# Mutational analysis of a nanobody against an anti-sigma factor antagonist

The target was an anti-sigma factor antagonist from Eubacteriales, possibly a single domain of the protein. The site comprised its N-terminal strand, a neighbouring helix and the adjoining loops.

Target sequence: MQITHESYEDRLVLHYCGELDHHAARQAMDYAENLAVLYPSVRFMLDLSGLTFMDSSGLAVVLNLYRILQRSGRTMAVYGCPKQPLRVFQAAGIPKIIPFEEEVTC

Starting nanobody (VHH, 123 residues): DVQLVESGGGLVQPGGSLRLSCAASGFISSLSPMGWFRQAPGKEREFIGAIILSDGRTFYAVSVKGRFTISRDNSKNTLYLQMNSLRPEDTAVYYCAAITKTFTTNQRSSLYWGQGTLVTVSS

Folding the sequences together gives this model.
């Protein structure tokens, strides 16, 4: 799994690419947490358009990141979520909690 | 691989000033942002501030805003922390940190730390 970020004046875009499963979840979460510390005053845009697979471990990563950002008064939205991961999120009711959008807009 | 080395720590009187340096070496082109943290004995590590290497924007914790300034020298790959109006509660080991723009899981690390430099503010 490859993870990248891009920073802008008012936001940070975090890209998750590949398989977000139990093998990758801890390091994917650690990377996002470290960014949240180093970028304390921007909103997060989580781009999942590069995911090829996700399981319940990936669901936990996204939820935990959202909770961390909320504690500091910051927002997060999910962008470009593919069909298979989206079904996992929908089955758990996550779109009722976290905004999901079709694509990352500039 | 990346190495971060802090320097400039020492003993300083309350109200004094000190400048810390963080020299970055290795594969540094992939780093952004870089930041400063501190840890007093028996306390959790505290975020001080960070700089975005691509555009120079800086961010500061409320506890140090107005007293501390982060800057860098691109020609030397060096990050600075200018500390003014120092107080006894600023006594801590100060650490430099950096995160990679790109990380592949199962690689060694996405977050790099220096060894730390001790700052003591005392009469």
């Amino acid at each position: 799994m490859q993870i990248t970020h891009e920073s802008y004046e008012d936001r940070l875009v975090l890209h998750y690419c590949g398989e977000l499963d139990h093998h990758a979840a801890r390091q994917a979460m650690d990377y996002a947490e470290n960014l949240a510390v180093l970028y304390p005053s921007v909103r997060f845009m989580l781009d999942l358009s590069g995911l090829t697979f996700m399981d319940s471990s990936g669901l936990a990563v996204v939820l935990n990141l959202y909770r961390i950002l909320q504690r500091s008064g910051r927002t997060m939205a999910v962008y470009g979520c593919p069909k298979q991961p989206l079904r996992v999120f929908q089955a758990a009711g996550i779109p009722k909690i976290i905004p999901f959008e079709e694509e990352v807009t500039c | 691989d990346v190495q971060l080395v802090e320097s400039g720590g020492g003993l300083v009187q309350p109200g004094g000033s000190l400048r810390l340096s963080c020299a970055a070496s290795g594969f540094i082109s992939s780093l952004s942002p870089m930041g400063w943290f501190r840890q007093a004995p028996g306390k959790e590590r505290e975020f001080i501030g960070a700089i975005i290497l691509s555009d120079g924007r800086t961010f500061y914790a409320v506890s140090v805003k107005g007293r501390f300034t982060i800057s860098r020298d691109n020609s030397k790959n060096t990050l600075y922390l200018q500390m003014n109006s120092l107080r006894p509660e600023d006594t801590a080991v100060y650490y430099c940190a950096a995160i990679t723009k790109t990380f592949t899981t199962n690689q060694r690390s996405s977050l790099y730390w220096g060894q730390g430099t001790l700052v003591t503010v005392s009469s």

All structures and binding changes were predicted computationally, not measured in the laboratory. Numbering is sequential along each chain and follows no antibody scheme.

Initially, the binder's CDR3 paired with the target backbone at M1, I3 and H5 and lay against the helix around Y31. CDR1, CDR2 and framework residues covered target V37 to P40. Each round mutated the parent sequence, meaning the best design up to that point.

## 1. S32Y

The S32Y variant's predicted engagement with the target faded. In CDR1, S32 had a backbone hydrogen bond to target H5, whereas tyrosine found no stable partner, suggesting that the ring fitted poorly. Serine was retained.

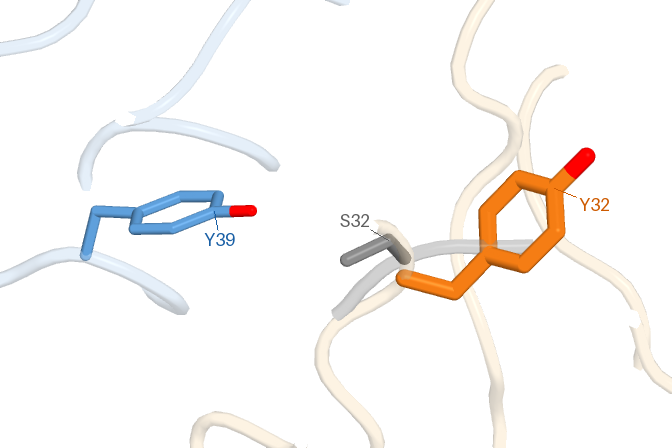
S32Y near target Y39, with the old side chain in gray, the new one in orange and the target in blue. The close-ups each come from a single predicted structure, whose polar contacts are dashed; the discussion ignores those that don't recur across predictions.

## 2. F59N

The F59N variant was expected to bind about as well as the parent sequence. This CDR2 phenylalanine rested against target P40 and S41; asparagine kept only P40, and binder R57 lost its hydrogen bond to the target E9 backbone. The ring appeared dispensable, but the mutation was not adopted.

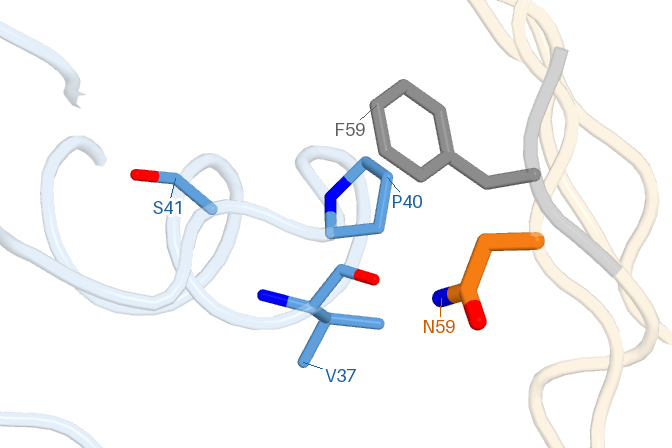
F59N beside target V37, P40 and S41.

## 3. T100P and T105V

In the T100P/T105V variant, modelled recognition of the target was better. Within CDR3, P100 preserved the backbone hydrogen bond to target Y31. V105 gave up threonine's side-chain bond to target M1, but kept the backbone pairing and the packing against M1, A24 and Q27. Proline may have stiffened the loop, and valine may have suited the partly nonpolar patch, although neither was tested alone. Both entered the parent sequence.

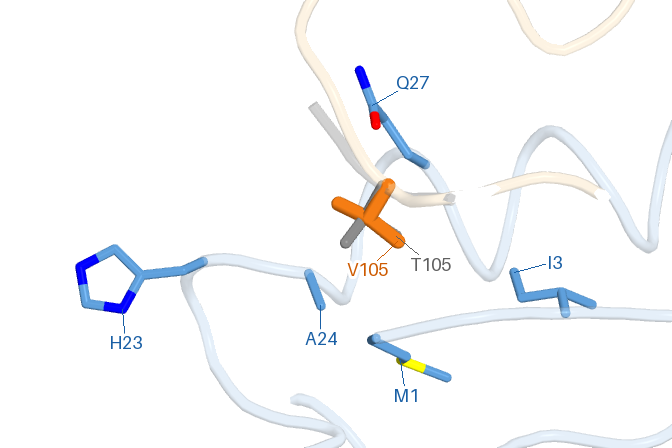
T105V among target M1, I3, H23, A24 and Q27.

## 4. I28T

I28T yielded a binder predicted to be equivalent to the parent sequence. Neither residue at this CDR1 position touched the target consistently, which probably explained the indifference to polarity. The parent sequence was unchanged.

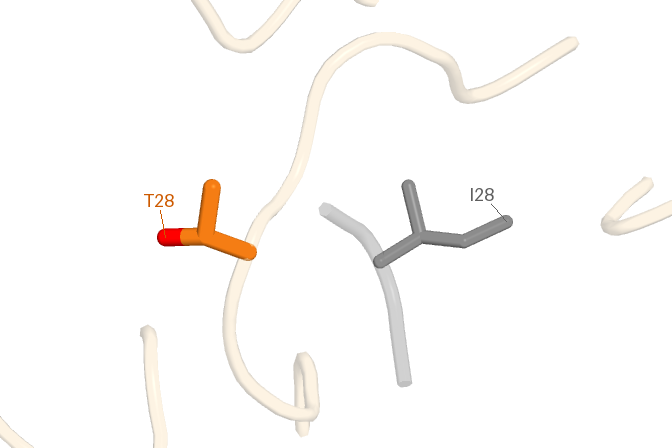
I28T, with the old binder laid onto the new pose and no target residue close enough to draw.

## 5. G35F

With G35F, the modelled binder held the target far less firmly. Glycine, in CDR1, had only grazed target L38. Phenylalanine packed against it, but binder framework residue F37 lost contact with target V37 and L38, as though crowded out by the added ring. The mutation was discarded.

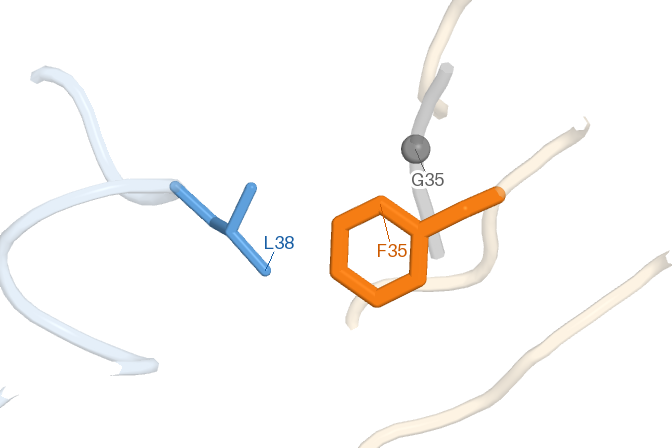
G35F next to target L38.

## 6. I99V

Under I99V, computed affinity held steady. In CDR3, I99 lay against target Y31, N34, L35 and L38, and the shorter valine reached all but N34. Binder K101, T102 and T104 gained hydrogen bonds to the target strand, perhaps offsetting that loss. Isoleucine stayed.

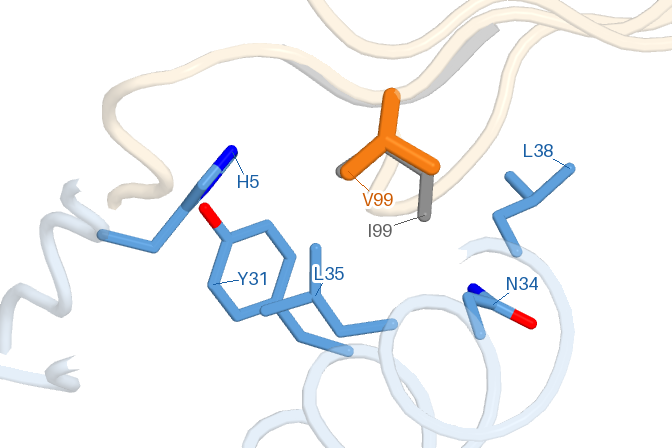
I99V among target H5, Y31, N34, L35 and L38.

## 7. P33I

The P33I variant's predicted engagement with the target intensified. This CDR1 position kept target Y39 and exchanged L38 for H5. Binder R57 and F59 also gained contacts with Y39, although K101 and T102 lost some packing on the target strand. Replacing the rigid proline with a branched hydrophobic residue may have let the loops settle around Y39. P33I was carried forward.

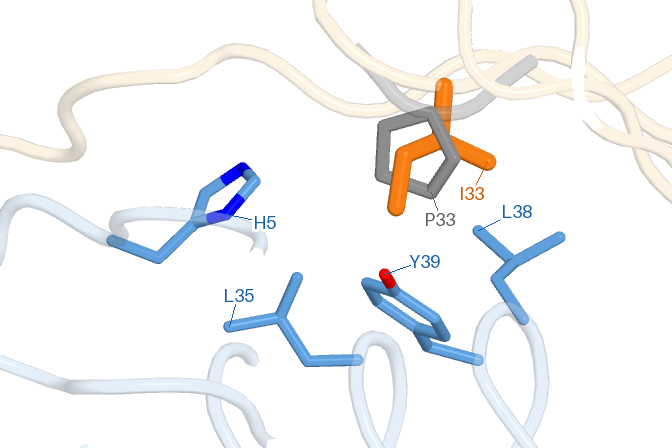
P33I among target H5, L35, L38 and Y39.

## 8. A50Y

The A50Y variant was expected to bind far less tightly than the parent sequence. Alanine, in CDR2, touched target L38; tyrosine added a hydrogen bond to that residue's backbone and reached P40. However, binder F37 and F47 both lost target V37, suggesting that the bulk displaced the framework. Alanine was kept.

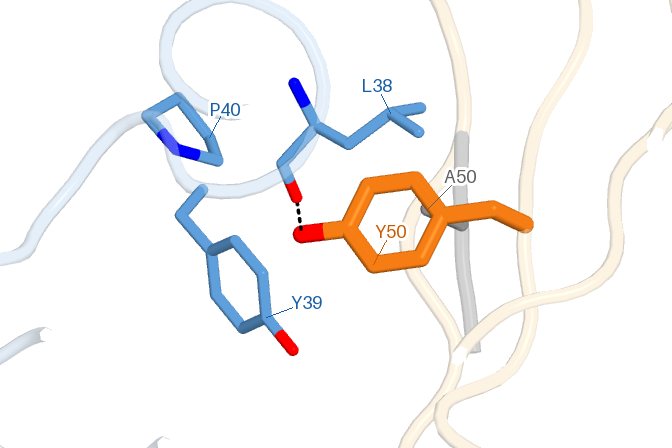
A50Y beside target L38, Y39 and P40.

## 9. F103S

In the F103S variant, modelled recognition was poorer. This CDR3 position retained its backbone pairing with target I3 and contact with Y31, but packing on Q27 gave way to a hydrogen bond. Binder V105 also lost Q27. A small polar group apparently could not replace the nonpolar surface, and the mutation was dropped.

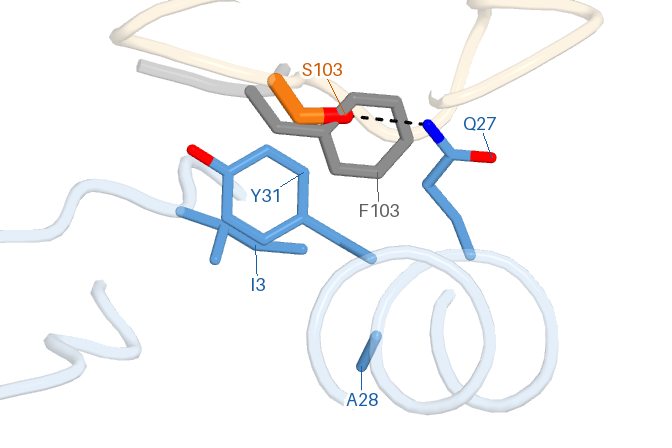
F103S near target I3, Q27, A28 and Y31.

## 10. K101P

K101P yielded a much looser binder in the prediction and was rejected. The backbone bonds from this CDR3 position to target H5 and Y31 persisted, so its own contacts did not explain the result. Elsewhere, binder R57 and F59 lost target Y39. Proline's restricted geometry may have strained the strand-pairing segment.

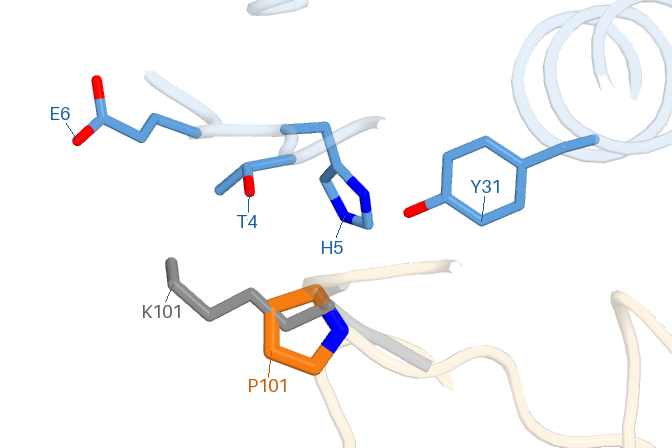
K101P near target T4, H5, E6 and Y31.

## 11. F103R and N106I

With F103R and N106I, the binder was predicted to hold the target far less firmly. In the parent CDR3, F103 paired with target I3 and packed against Q27 and Y31, while N106 hydrogen-bonded to Q27. The variant could not be placed reliably, so its contacts were unknown. Either the added charge or the lost amide could have contributed; neither mutation was kept.

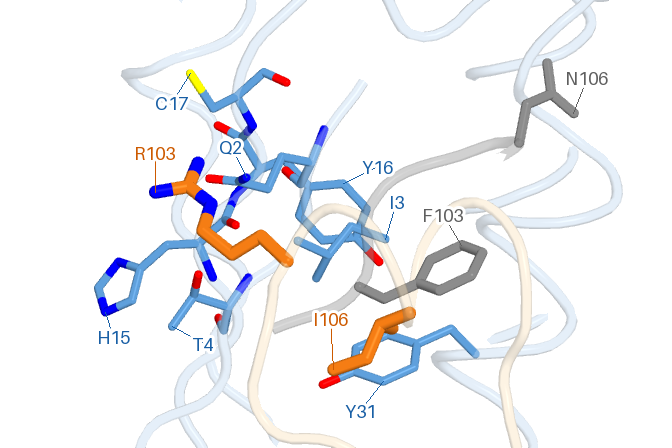
The F103R/N106I variant laid onto the earlier design's pose, with target Q2, I3, T4 and Y31 among the residues drawn.

## 12. S110F

Under S110F, computed affinity fell sharply. This CDR3 serine touched target Y31 and hydrogen-bonded to N34. Phenylalanine lay against target D30 and Y31 but could not form that bond, and probably suited the acidic neighbour poorly. Serine remained.

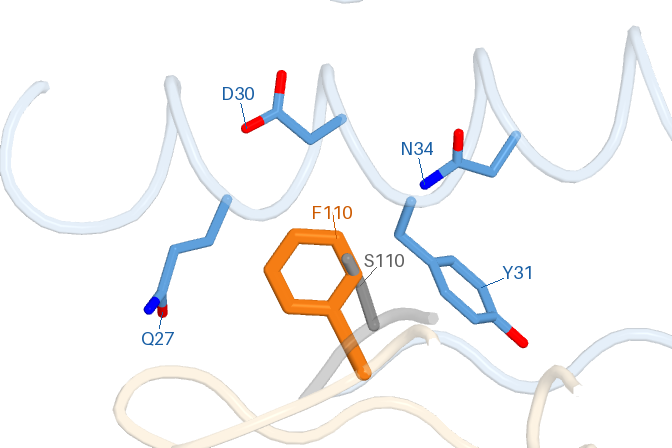
S110F beside target Q27, D30, Y31 and N34.

## 13. L111I

The L111I variant's predicted engagement with the target strengthened. Both isomers packed against target N34 from CDR3. Binder I33 gained target L38, and binder R57 traded its bond to Y39 for one to the E9 backbone. The same shifts had accompanied the losses in rounds 10 and 12, so the contacts left this gain unexplained. L111I joined the parent sequence.

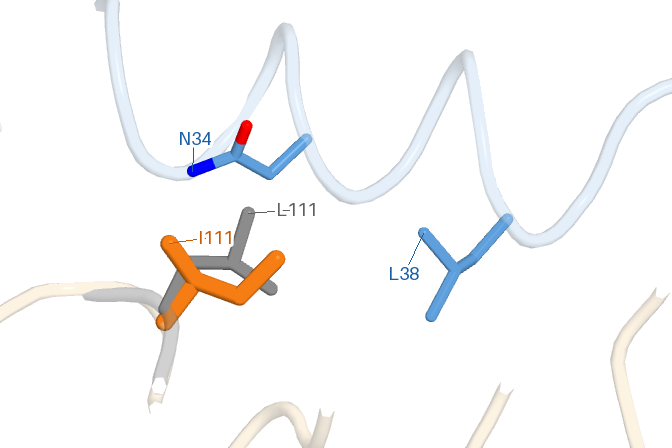
L111I near target N34 and L38.

## 14. S32H

The S32H variant was expected to bind much less tightly than the parent sequence. Like serine, histidine hydrogen-bonded to target H5, and it added packing there. Yet binder A50, K101 and V105 lost packing on target L38, T4 and Q27, respectively. As with tyrosine, a ring seemed too large for this CDR1 position, and serine was retained.

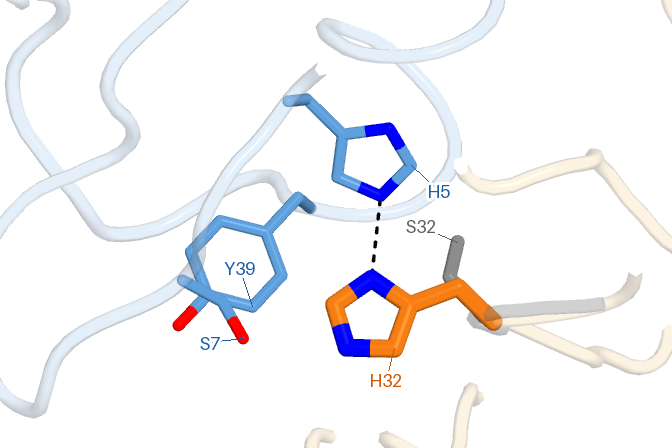
S32H near target H5, S7 and Y39.

## 15. T102M

In the T102M variant, modelled recognition was far poorer. This CDR3 threonine touched target Q2 and hydrogen-bonded to T4; methionine contacted both without the bond. Binder A50, F59 and K101 also lost packing. Threonine's hydroxyl and its preference for extended backbones may both have mattered, and it stayed in place.

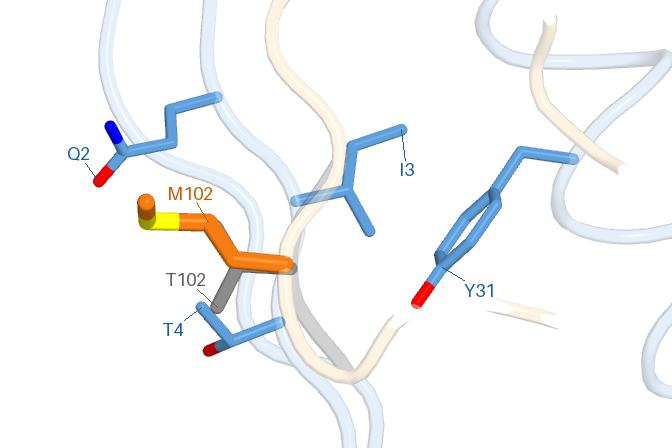
T102M beside target Q2, I3, T4 and Y31.

## 16. S32F and F59S

S32F and F59S together yielded a far looser predicted binder. In CDR1, F32 replaced the hydrogen bond to target H5 with packing on H5, S7, L35 and Y39. In CDR2, S59 kept target P40 but lost Y39. Binder K101 lost backbone bonds to target H5 and Y31. Crowding at position 32 would fit the earlier rounds, but the mutations were not separated. Both were discarded.

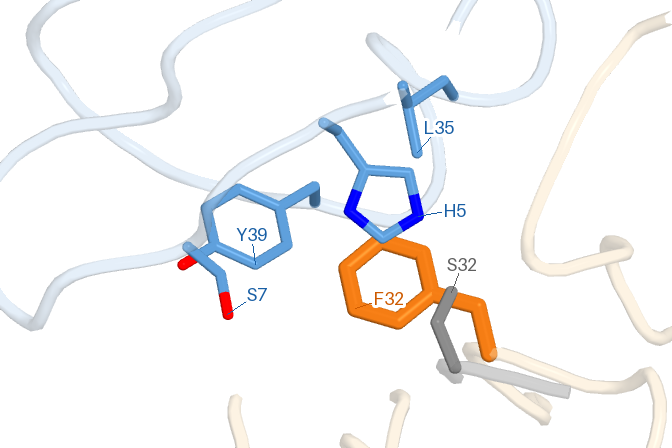
S32F among target H5, S7, L35 and Y39.

## 17. R57H and I99W

With R57H and I99W, the modelled binder held the target much less firmly. R57 in CDR2 had bonded to the backbone of target Y8 and E9, and I99 in CDR3 had packed along the helix. No dependable pose emerged for the variant. Histidine may have been too short or tryptophan too large; neither was adopted.

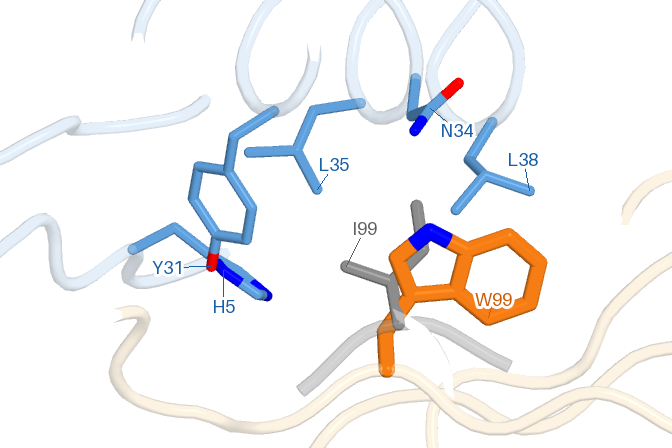
I99W with target H5, Y31, N34, L35 and L38.

## 18. I33M

Under I33M, computed affinity went down. Both residues contacted target L38 and Y39 from CDR1, but with methionine, binder A50 lost L38. The compact, branched isoleucine possibly fitted better than a longer, flexible chain, and it was kept.

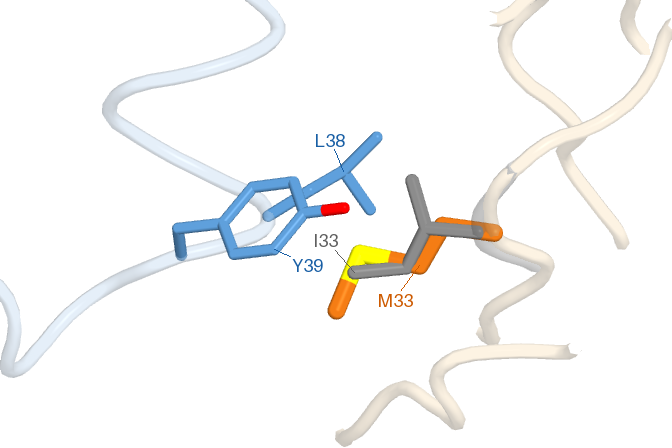
I33M beside target L38 and Y39.

## 19. F103L

The F103L variant's predicted engagement with the target remained steady. Leucine preserved the CDR3 backbone pairing with target I3 and the packing on Q27 and Y31. Set against F103S, this suggested a need for hydrophobic bulk rather than aromaticity. The parent sequence was unchanged.

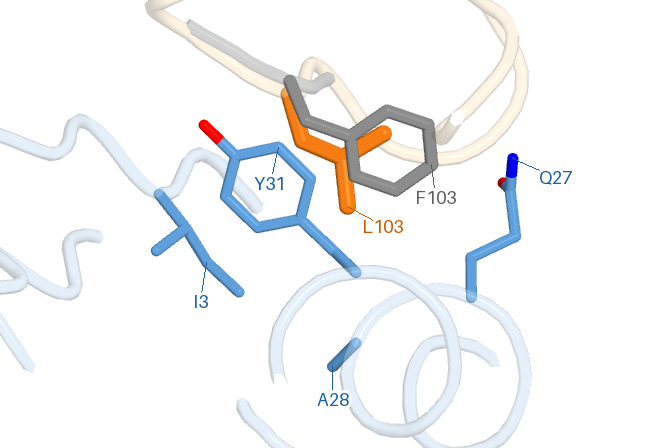
F103L near target I3, Q27, A28 and Y31.

## Final design and target preferences

The best design carried P33I, T100P, T105V and L111I. It was predicted to bind far better than the starting nanobody, with a confidently modelled interface.

Final sequence: DVQLVESGGGLVQPGGSLRLSCAASGFISSLSIMGWFRQAPGKEREFIGAIILSDGRTFYAVSVKGRFTISRDNSKNTLYLQMNSLRPEDTAVYYCAAIPKTFTVNQRSSIYWGQGTLVTVSS

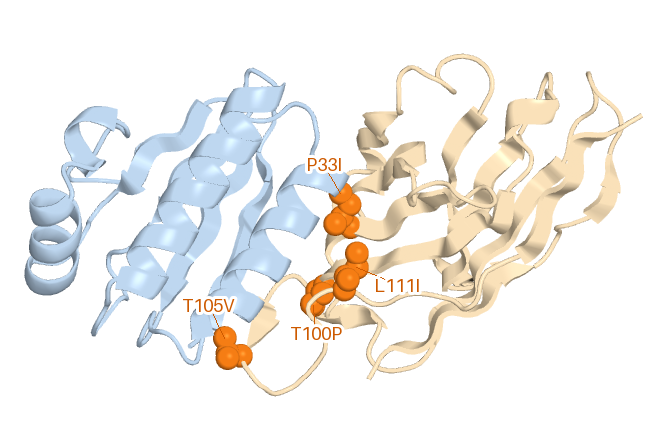
The final complex, with the target in pale blue, the binder in pale orange and the side chains changed by P33I, T100P, T105V and L111I as orange spheres.

Along the target's N-terminal strand, the predictions favored backbone pairing through binder positions 101, 103 and 105, with threonine at 102 bonding to target T4. Against the helix, they favored a branched aliphatic residue at 99, phenylalanine or leucine at 103, a small polar residue at 110 and isoleucine at 111, along with the P100/V105 pair. Around target V37 to P40, they favored isoleucine at 33 and small residues at 35 and 50, which apparently left room for binder F37 and F47. Binder positions 28 and 59 each tolerated a polar replacement.

The predictions disfavored rings at binder positions 32, 35, 50 and 110, proline at 101, methionine at 33 or 102, and serine at 103. Larger side chains often made new contacts while existing ones disappeared, so added contact alone was a poor guide to predicted affinity.